Scientist: The target is the ribonuclease VapC from Hyphomicrobiales: MNGKIDTSPDTRFYLDTNVFIEIFEGRGPLSEMLSEFLIAVENQKRQRLVTSEFTLAELLVKPVALQRHDLIQVYDNWTISNSYLEVVPVVREVLRDVATLRANDKALKLPDAIHLTTARGTGCRYFLTKDGRIKGQYGVEILHLTQANVELLLKASDNDPR

The starting design is a 69-residue minibinder: METRAERRERRFRRFYERLAELLESGEARAENLVVVESEYMPAAVYTDPSGRRWLALGDGNVTRVEVAR

Computed backbone of the complex, before any changes:
């Protein structure tokens, strides 16, 4: 990443599933900084974050297996569209685009393709992920969540950015 | 300059102050309030008297949960 993040009011950030998990279940500087980023964006009263309804299916696996009903409730309600987060349904157009993307990149797994096509289709500038395997040209800038990149996100999300 | 630890403490304090307000006003009731803390992010889900669901995440800002399509 080049050390600069677009701070325009219209810039939107797509959140891969592992970002939600890092924010809520992580224990360290990355989780701390991502939590601050989320609070800053929430306070902007703009729908700057995007994810897919498919994210719920990935988020709930471990909490369901562990019978963590409290965490199931939080994740279930967090992944419904609200004032700061758009949660996009997996409609037929998305599925057709997924097929095209995977036909041109055989190593790309179905869940990643759903997330990437959804990010592209909603015009997200950045695709936030902890998954270092996601790299390539998908029509959205991949922002791997290193400490340095999240520090840049925090600076860009200051309540008085332009 | 407020440190990250001080911001975290203020966030949790504001969160619980907000929950107390919601309980006192009757907007939330203890029997239908779910609270989960993570290391850096407190969260609560509740249903208000009119049946609307709300998510409080972070420093106590609540947002209405929209119905999924």
């Amino acid at each position: 990443m080049n050390g600069k993040i677009d701070t325009s009011p219209d810039t939107r950030f797509y959140l891969d599933t592992n970002v939600f998990i890092e924010i809520f279940e992580g224990r360290g500087p990355l989780s701390e900084m991502l939590s601050e980023f989320l609070i800053a964006v929430e306070n902007q009263k703009r729908q700057r974050l995007v994810t897919s309804e498919f994210t719920l299916a990935e988020l709930l696996v471990k909490p369901v297996a562990l019978q963590r009903h409290d965490l199931i409730q939080v994740y279930d309600n967090w992944t419904i569209s609200n004032s700061y987060l758009e949660v996009v349904p997996v409609v037929r157009e998305v599925l057709r685009d997924v097929a095209t993307l995977r036909a041109n990149d055989k190593a790309l797994k179905l869940p990643d393709a759903i997330h990437l096509t959804t990010a592209r289709g909603t015009g997200c500038r950045y695709f936030l992920t902890k998954d270092g395997r996601i790299k390539g040209q998908y029509g959205v800038e991949i922002l791997h969540l290193t400490q340095a990149n999240v520090e840049l996100l925090l600076k860009a999300s200051d309540n008085d950015p332009r | 300059m407020e440190t990250r630890a001080e911001r975290r403490e203020r966030r949790f304090r504001r969160f619980y102050e907000r929950l107390a307000e919601l309980l006192e006003s009757g907007e939330a009731r203890a029997e239908n309030l779910v609270v989960v803390e993570s290391e850096y992010m407190p969260a609560a889900v509740y249903t208000d008297p009119s049946g609307r669901r709300w998510l409080a995440l972070g420093d106590g800002n609540v947002t209405r949960v929209e119905v999924a399509r």

Where does it sit?

Colleague: Its first helix faces the target's acidic E32 and E36. Its strands and loops cover a largely helical surface, with hydrophobic F24, L38, I39, V74 and W78 bordered by polar residues. Every structure and outcome here is computed, not measured in an assay.

Scientist: Does the first step on the binder, R4N/E39D/A68L, damage the interface?

Colleague: Yes, binding likely suffers. The binder's R4 and R7 both lose salt bridges to target E36, which may be the cost. D39 keeps the bridge to target R27, and L68 makes no lasting contact.

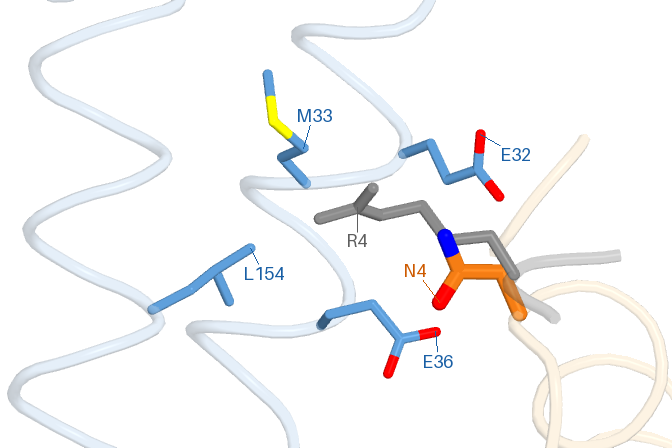
R4N near target E32, M33 and E36, with the old side chain gray, the new one orange and target residues blue. In every panel, a dashed line is a polar contact in that particular model; the text follows the consensus of the predictions, so the two can differ.

Scientist: Summarise the consequence of R4H/Y40D.

Colleague: Much weaker predicted binding. Binder H4 hydrogen-bonds to target E32 but gives up the E36 salt bridge. The binder's Y40 lay against target R27, G28, S31 and E32; aspartate only grazes them, and its charge may clash with E32.

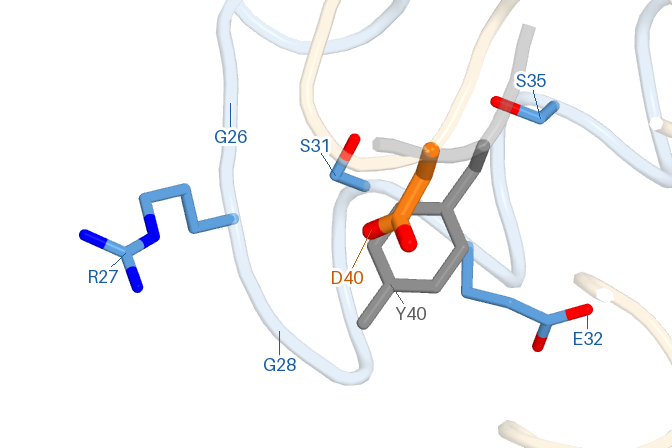
Y40D near target R27, G28, S31 and E32.

Scientist: How would you describe the impact of S38G/T63N?

Colleague: Positive, most likely, so this becomes the best design so far. Binder G38 gives up a hydrogen bond to the target's F24 backbone, but N63 adds bonds to target E42 and S83 while still resting on N82 and Y84. The amide plausibly suits that polar edge, though neither substitution is tried alone.

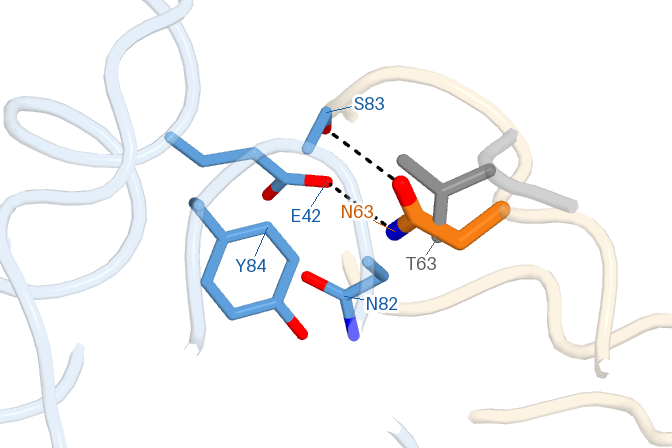
T63N among target E42, N82, S83 and Y84.

Scientist: Would M41W/E66A be worth keeping?

Colleague: No, predicted binding declines sharply. Binder W41 retains methionine's contacts with target F24, S35 and I39 and adds I23 and a hydrogen bond to S35. Position 66 skims target I80 either way. Binder N63 loses its bond to target S83, but the contacts hardly explain such a drop.

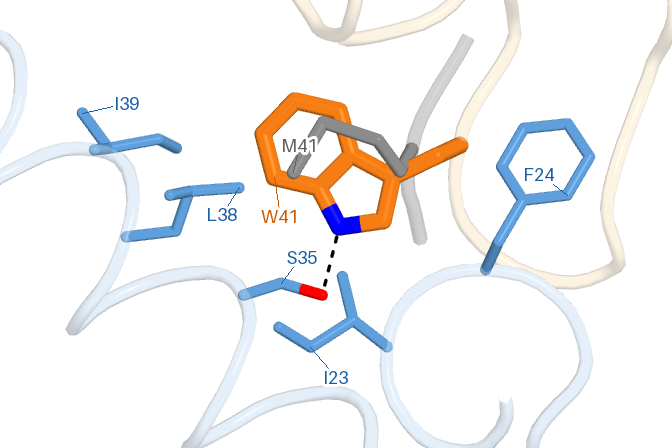
M41W beside target I23, F24, S35 and I39.

Scientist: Does R4Q/V45I/D59P harm the interface?

Colleague: Yes, binding is expected to suffer. Binder Q4 trades the salt bridge with target E36 for a hydrogen bond to E32, and I45 loses touch with target N77. Binder P59 settles against target I39 as M41 leaves it. Losing arginine's charge beside an acidic helix may again contribute.

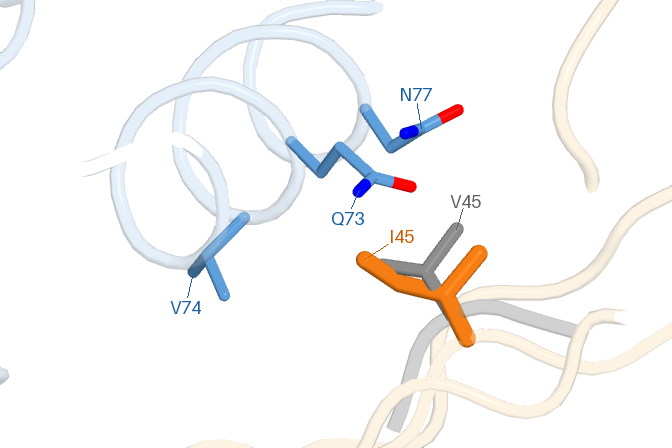
V45I near target Q73, V74 and N77.

Scientist: What is the consequence of G38S/M41W/D59I?

Colleague: Greatly reduced binding, by prediction. Binder S38 regains its bond to the target's F24 backbone, W41 bonds to target I23 and S35, and I59 meets target S35, L38 and I39. Yet the binder shifts, and its R4 leaves target E32 and M33. Both W41 variants fare badly, suggesting the ring is too bulky.

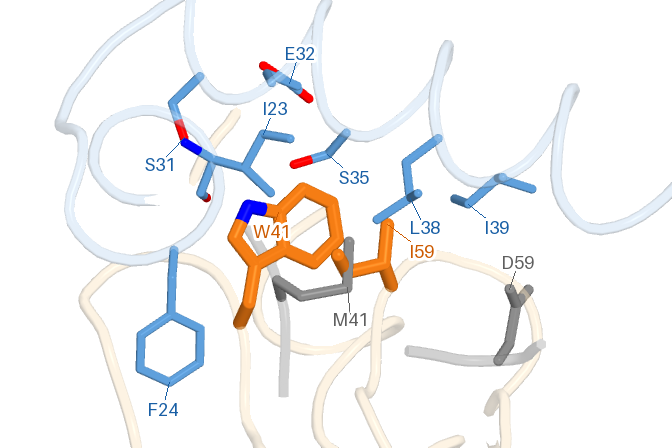
M41W and D59I near target I23, F24, S35, L38 and I39.

Scientist: And the impact of L55Y/V65I/E66W?

Colleague: Negative, most likely. Binder Y55 adds target V74 to leucine's contacts with N77 and W78. However, V65 rested on target N77 and I80, and neither I65 nor W66 holds a stable contact, so that loop seems to lose its footing.

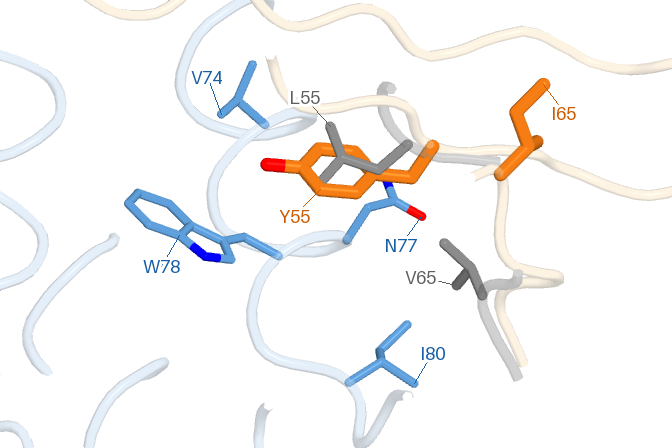
L55Y and V65I near target V74, N77, W78 and I80.

Scientist: Is R7E/M41A/L55W worth adopting?

Colleague: No, predicted binding falls steeply, and the binder has no reliable placement. Plausibly its E7 repels target E36, arginine's former partner; A41 is too short to cover target F24 and I39; or W55 crowds target W78. These causes cannot be separated.

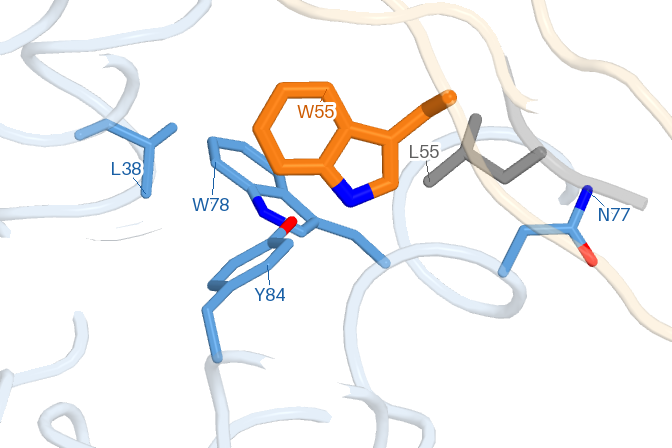
L55W near target L38, N77, W78 and Y84.

Scientist: Does Y40N/M41L/N63D damage the interface?

Colleague: No, binding likely holds, though this set isn't carried forward. Binder N40 exchanges contact with target R27 for a hydrogen bond to S31, and L41 still covers target F24 and I39. Binder D63 keeps the bond to target S83 but loses E42, as one might expect between two acids.

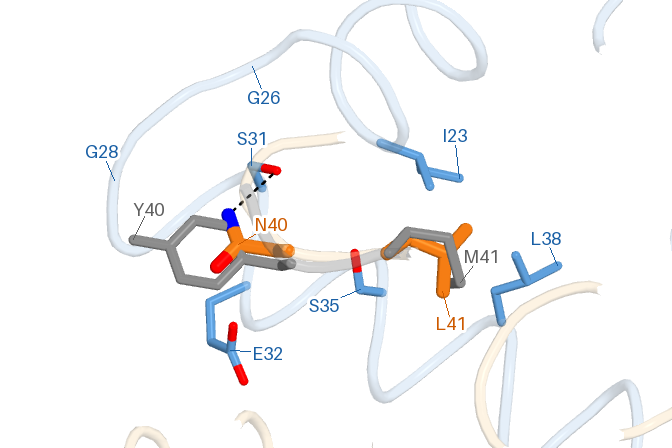
Y40N and M41L near target I23, S31, E32 and S35.

Scientist: Sum up V36P/L57H/N63M.

Colleague: Far poorer predicted binding, with no trustworthy model of the complex. Proline may distort the binder strand where V36 met target F24, D70 and V74. Histidine puts a polar ring where binder L57 met target W78, and methionine cannot replace N63's hydrogen bonds to target E42 and S83.

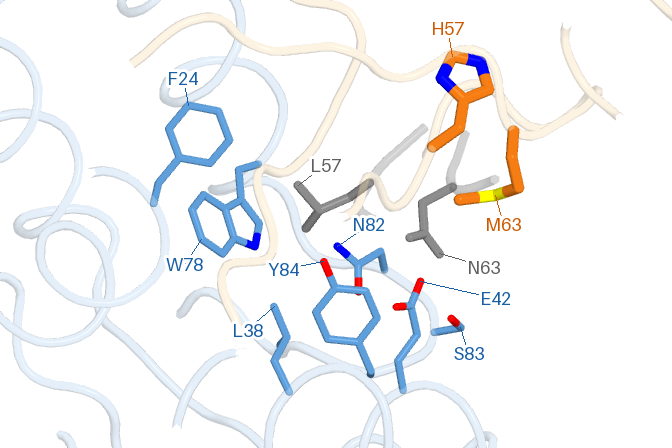
N63M and L57H laid onto the earlier design's pose, near target W78, E42 and S83.

Scientist: How would you rate R11M/E37D/L55I?

Colleague: Strongly negative, most likely; the binder's position becomes uncertain. Its R11 and E37 had only brushed the target, while L55 lay on target N77 and W78. Isoleucine's branching might fit poorly there, but the old contacts leave the severity unexplained.

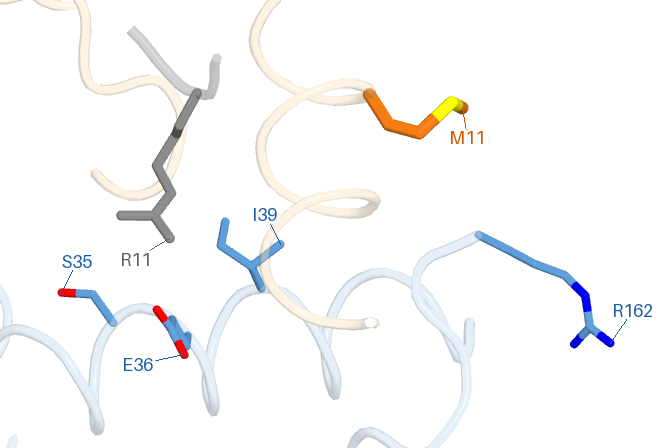
R11M laid onto the earlier design's pose, near target S35, E36 and I39.

Scientist: Would V34T/V36M/G60K be worth keeping?

Colleague: Not especially; predicted binding barely changes, so it is set aside. Binder T34 touches target D70 as valine did, M36 keeps target F24, D70 and V74 and adds L71, and K60 just reaches target N43. Binder N63 loses target S83 and Y84, perhaps offsetting any gain.

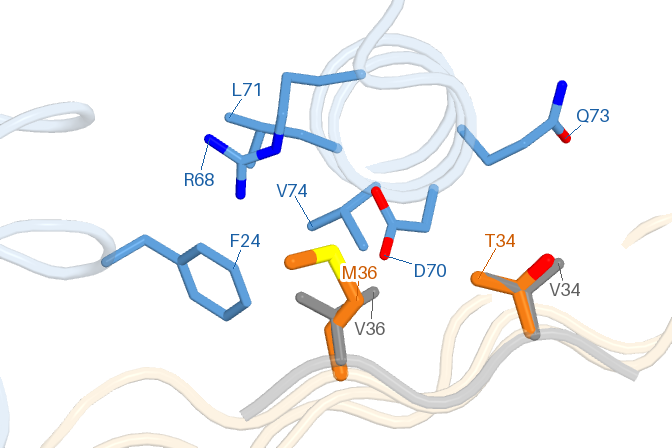
V36M and V34T near target F24, D70, L71 and V74.

Scientist: Does V36R/E37A/E39D hurt the interface?

Colleague: Yes, binding likely weakens. Binder R36 loses valine's hold on target F24, D70 and V74. Binder A37 gains a backbone hydrogen bond to target R27, and D39 a salt bridge to it, apparently without compensating. Since methionine is tolerated at 36, charge seems a likelier problem than length alone.

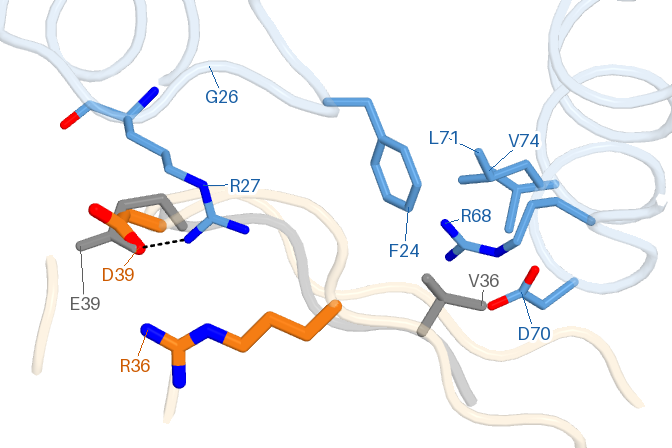
E39D and V36R near target F24, R27, D70 and V74.

Scientist: Summarise the effect of G38S/Y40P/N61Q.

Colleague: Much reduced binding is expected. Binder S38 bonds to the target's F24 backbone again, but P40 abandons target R27, S31 and E32 for F24. Position 61 only grazes target E42 either way. Proline may force an unsuitable shape on the binder loop.

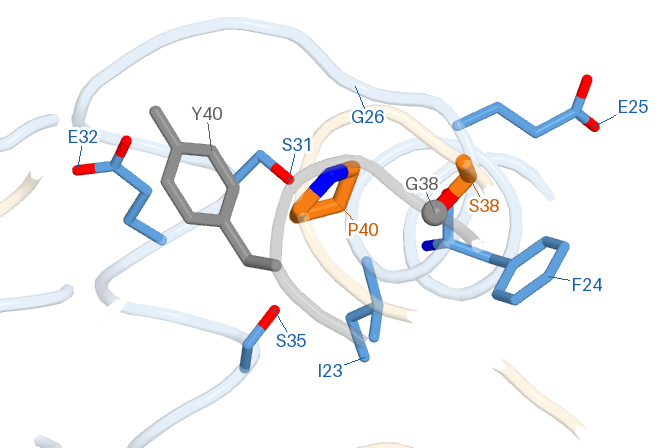
Y40P and G38S near target F24, S31 and E32.

Scientist: What is the impact of A30P/Y40N/S50A?

Colleague: Positive, most likely, making this the best design so far. Binder N40 hydrogen-bonds to target S31 and stays against E32, while R7 moves its salt bridge from target E36 to E32. Binder positions 30 and 50 have no lasting target contact before or after, but could act through loop shape. Y40N also appeared in a neutral step, so it cannot take sole credit.

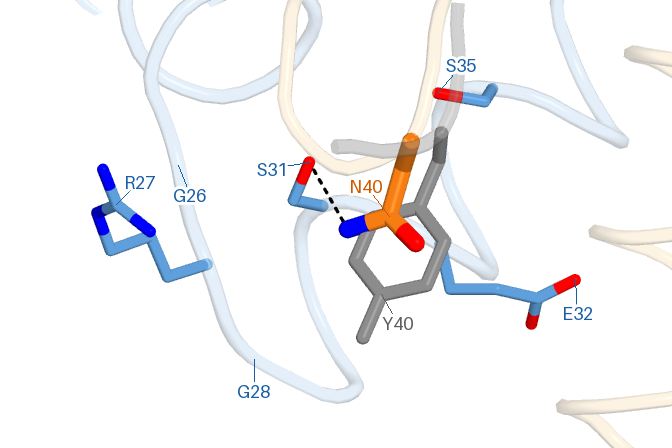
Y40N near target R27, S31 and E32.

Scientist: Should R7H/G38Y/V65R be adopted?

Colleague: No, predicted binding drops heavily, with no dependable arrangement of the pair. Mostly uncharged histidine would forfeit binder R7's salt bridge to target E32. Tyrosine may not fit in glycine's place beside target F24, and arginine brings charge where binder V65 met target N77 and I80.

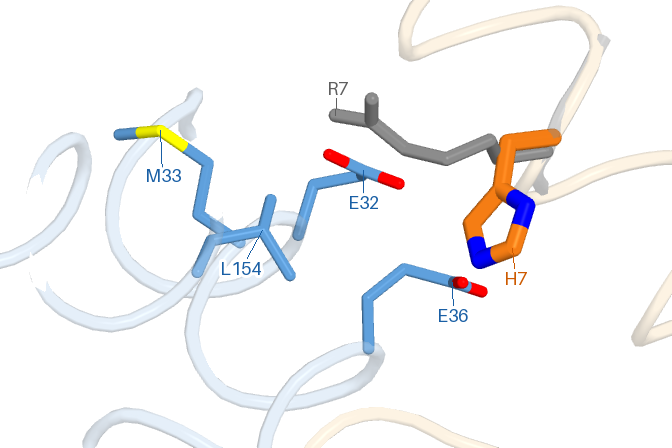
R7H laid onto the earlier design's pose, near target E32 and E36.

Scientist: Does A43L/A56M/N61Q damage the interface?

Colleague: No, it likely benefits binding and becomes the best design so far. Binder L43 keeps alanine's contacts with target F24 and V74 and reaches W78, plausibly filling hydrophobic space, while binder M41 and L57 let go of F24. Binder Q61 keeps a hydrogen bond to target N43 and adds one to K45. Position 56 stays out of steady contact.

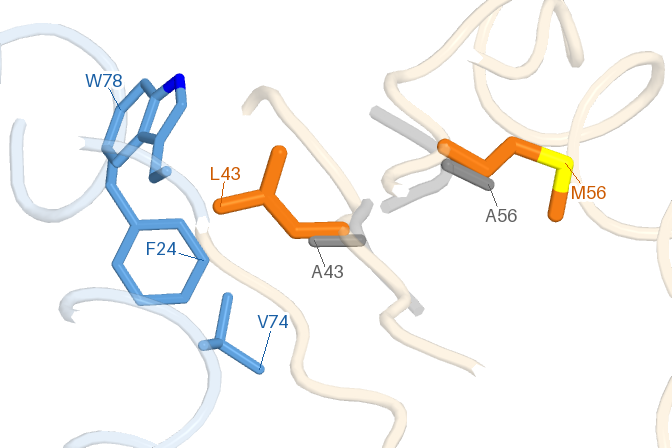
A43L and A56M, with target F24, V74 and W78.

Scientist: Sum up N40Y/Q61N/N63D.

Colleague: Reduced predicted binding, so these are dropped. Binder Y40 swaps the bond to target S31 for one to the G28 backbone. The shorter N61 bonds to target E42 and N43 but loses K45, and D63 loses target E42 and Y84. N63D also appeared in a neutral step, so the cause remains uncertain.

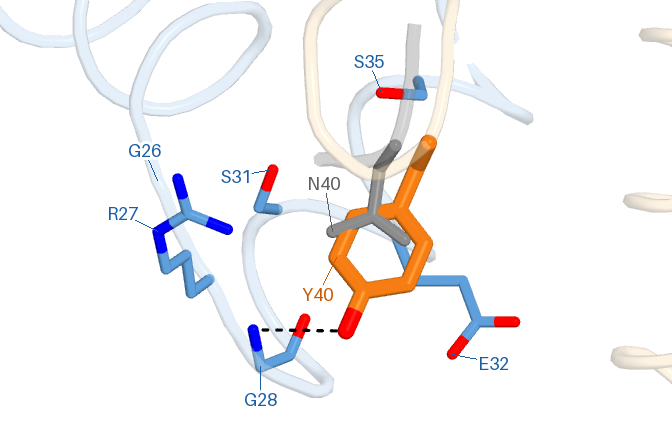
N40Y near target R27, G28, S31 and E32.

Scientist: Which design is best overall?

Colleague: The one carrying A30P/S38G/Y40N/A43L/S50A/A56M/N61Q/T63N. It is predicted to bind far better than the start, with a confidently modelled interface: METRAERRERRFRRFYERLAELLESGEARPENLVVVEGENMPLAVYTDPAGRRWLMLGDGQVNRVEVAR

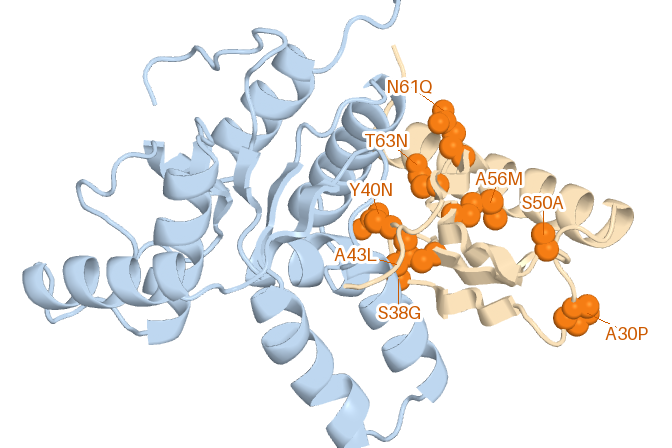
The final complex, with the target pale blue, the binder pale orange and side chains that differ from the start as orange spheres.

Scientist: What does this target want from a binder?

Colleague: Substitutions always came in groups, so individual preferences are inferences. The predictions favor a hydrophobic centre: binder V36 and L43 over target F24 and V74, with L43 and L55 against W78. Binder M41 and L57 cover target I39, while V45 meets target N77 and V65 meets I80. Methionine at 36 and leucine at 41 appear tolerable.

Around that centre, they favor arginines at binder 4, 7, 10 and 11, facing target E32 and E36. Neutral amides suit the rim: binder N40 for target S31, Q61 for N43 and K45, and N63 for E42 and S83. Binder 38 is best kept small, as glycine.

They argue against removing those arginines, and against tryptophan or alanine at 41, arginine or proline at 36, and aspartate or proline at 40. Every variant replacing binder L55 or V65 also fares worse, and extra contacts alone do not ensure better predicted binding.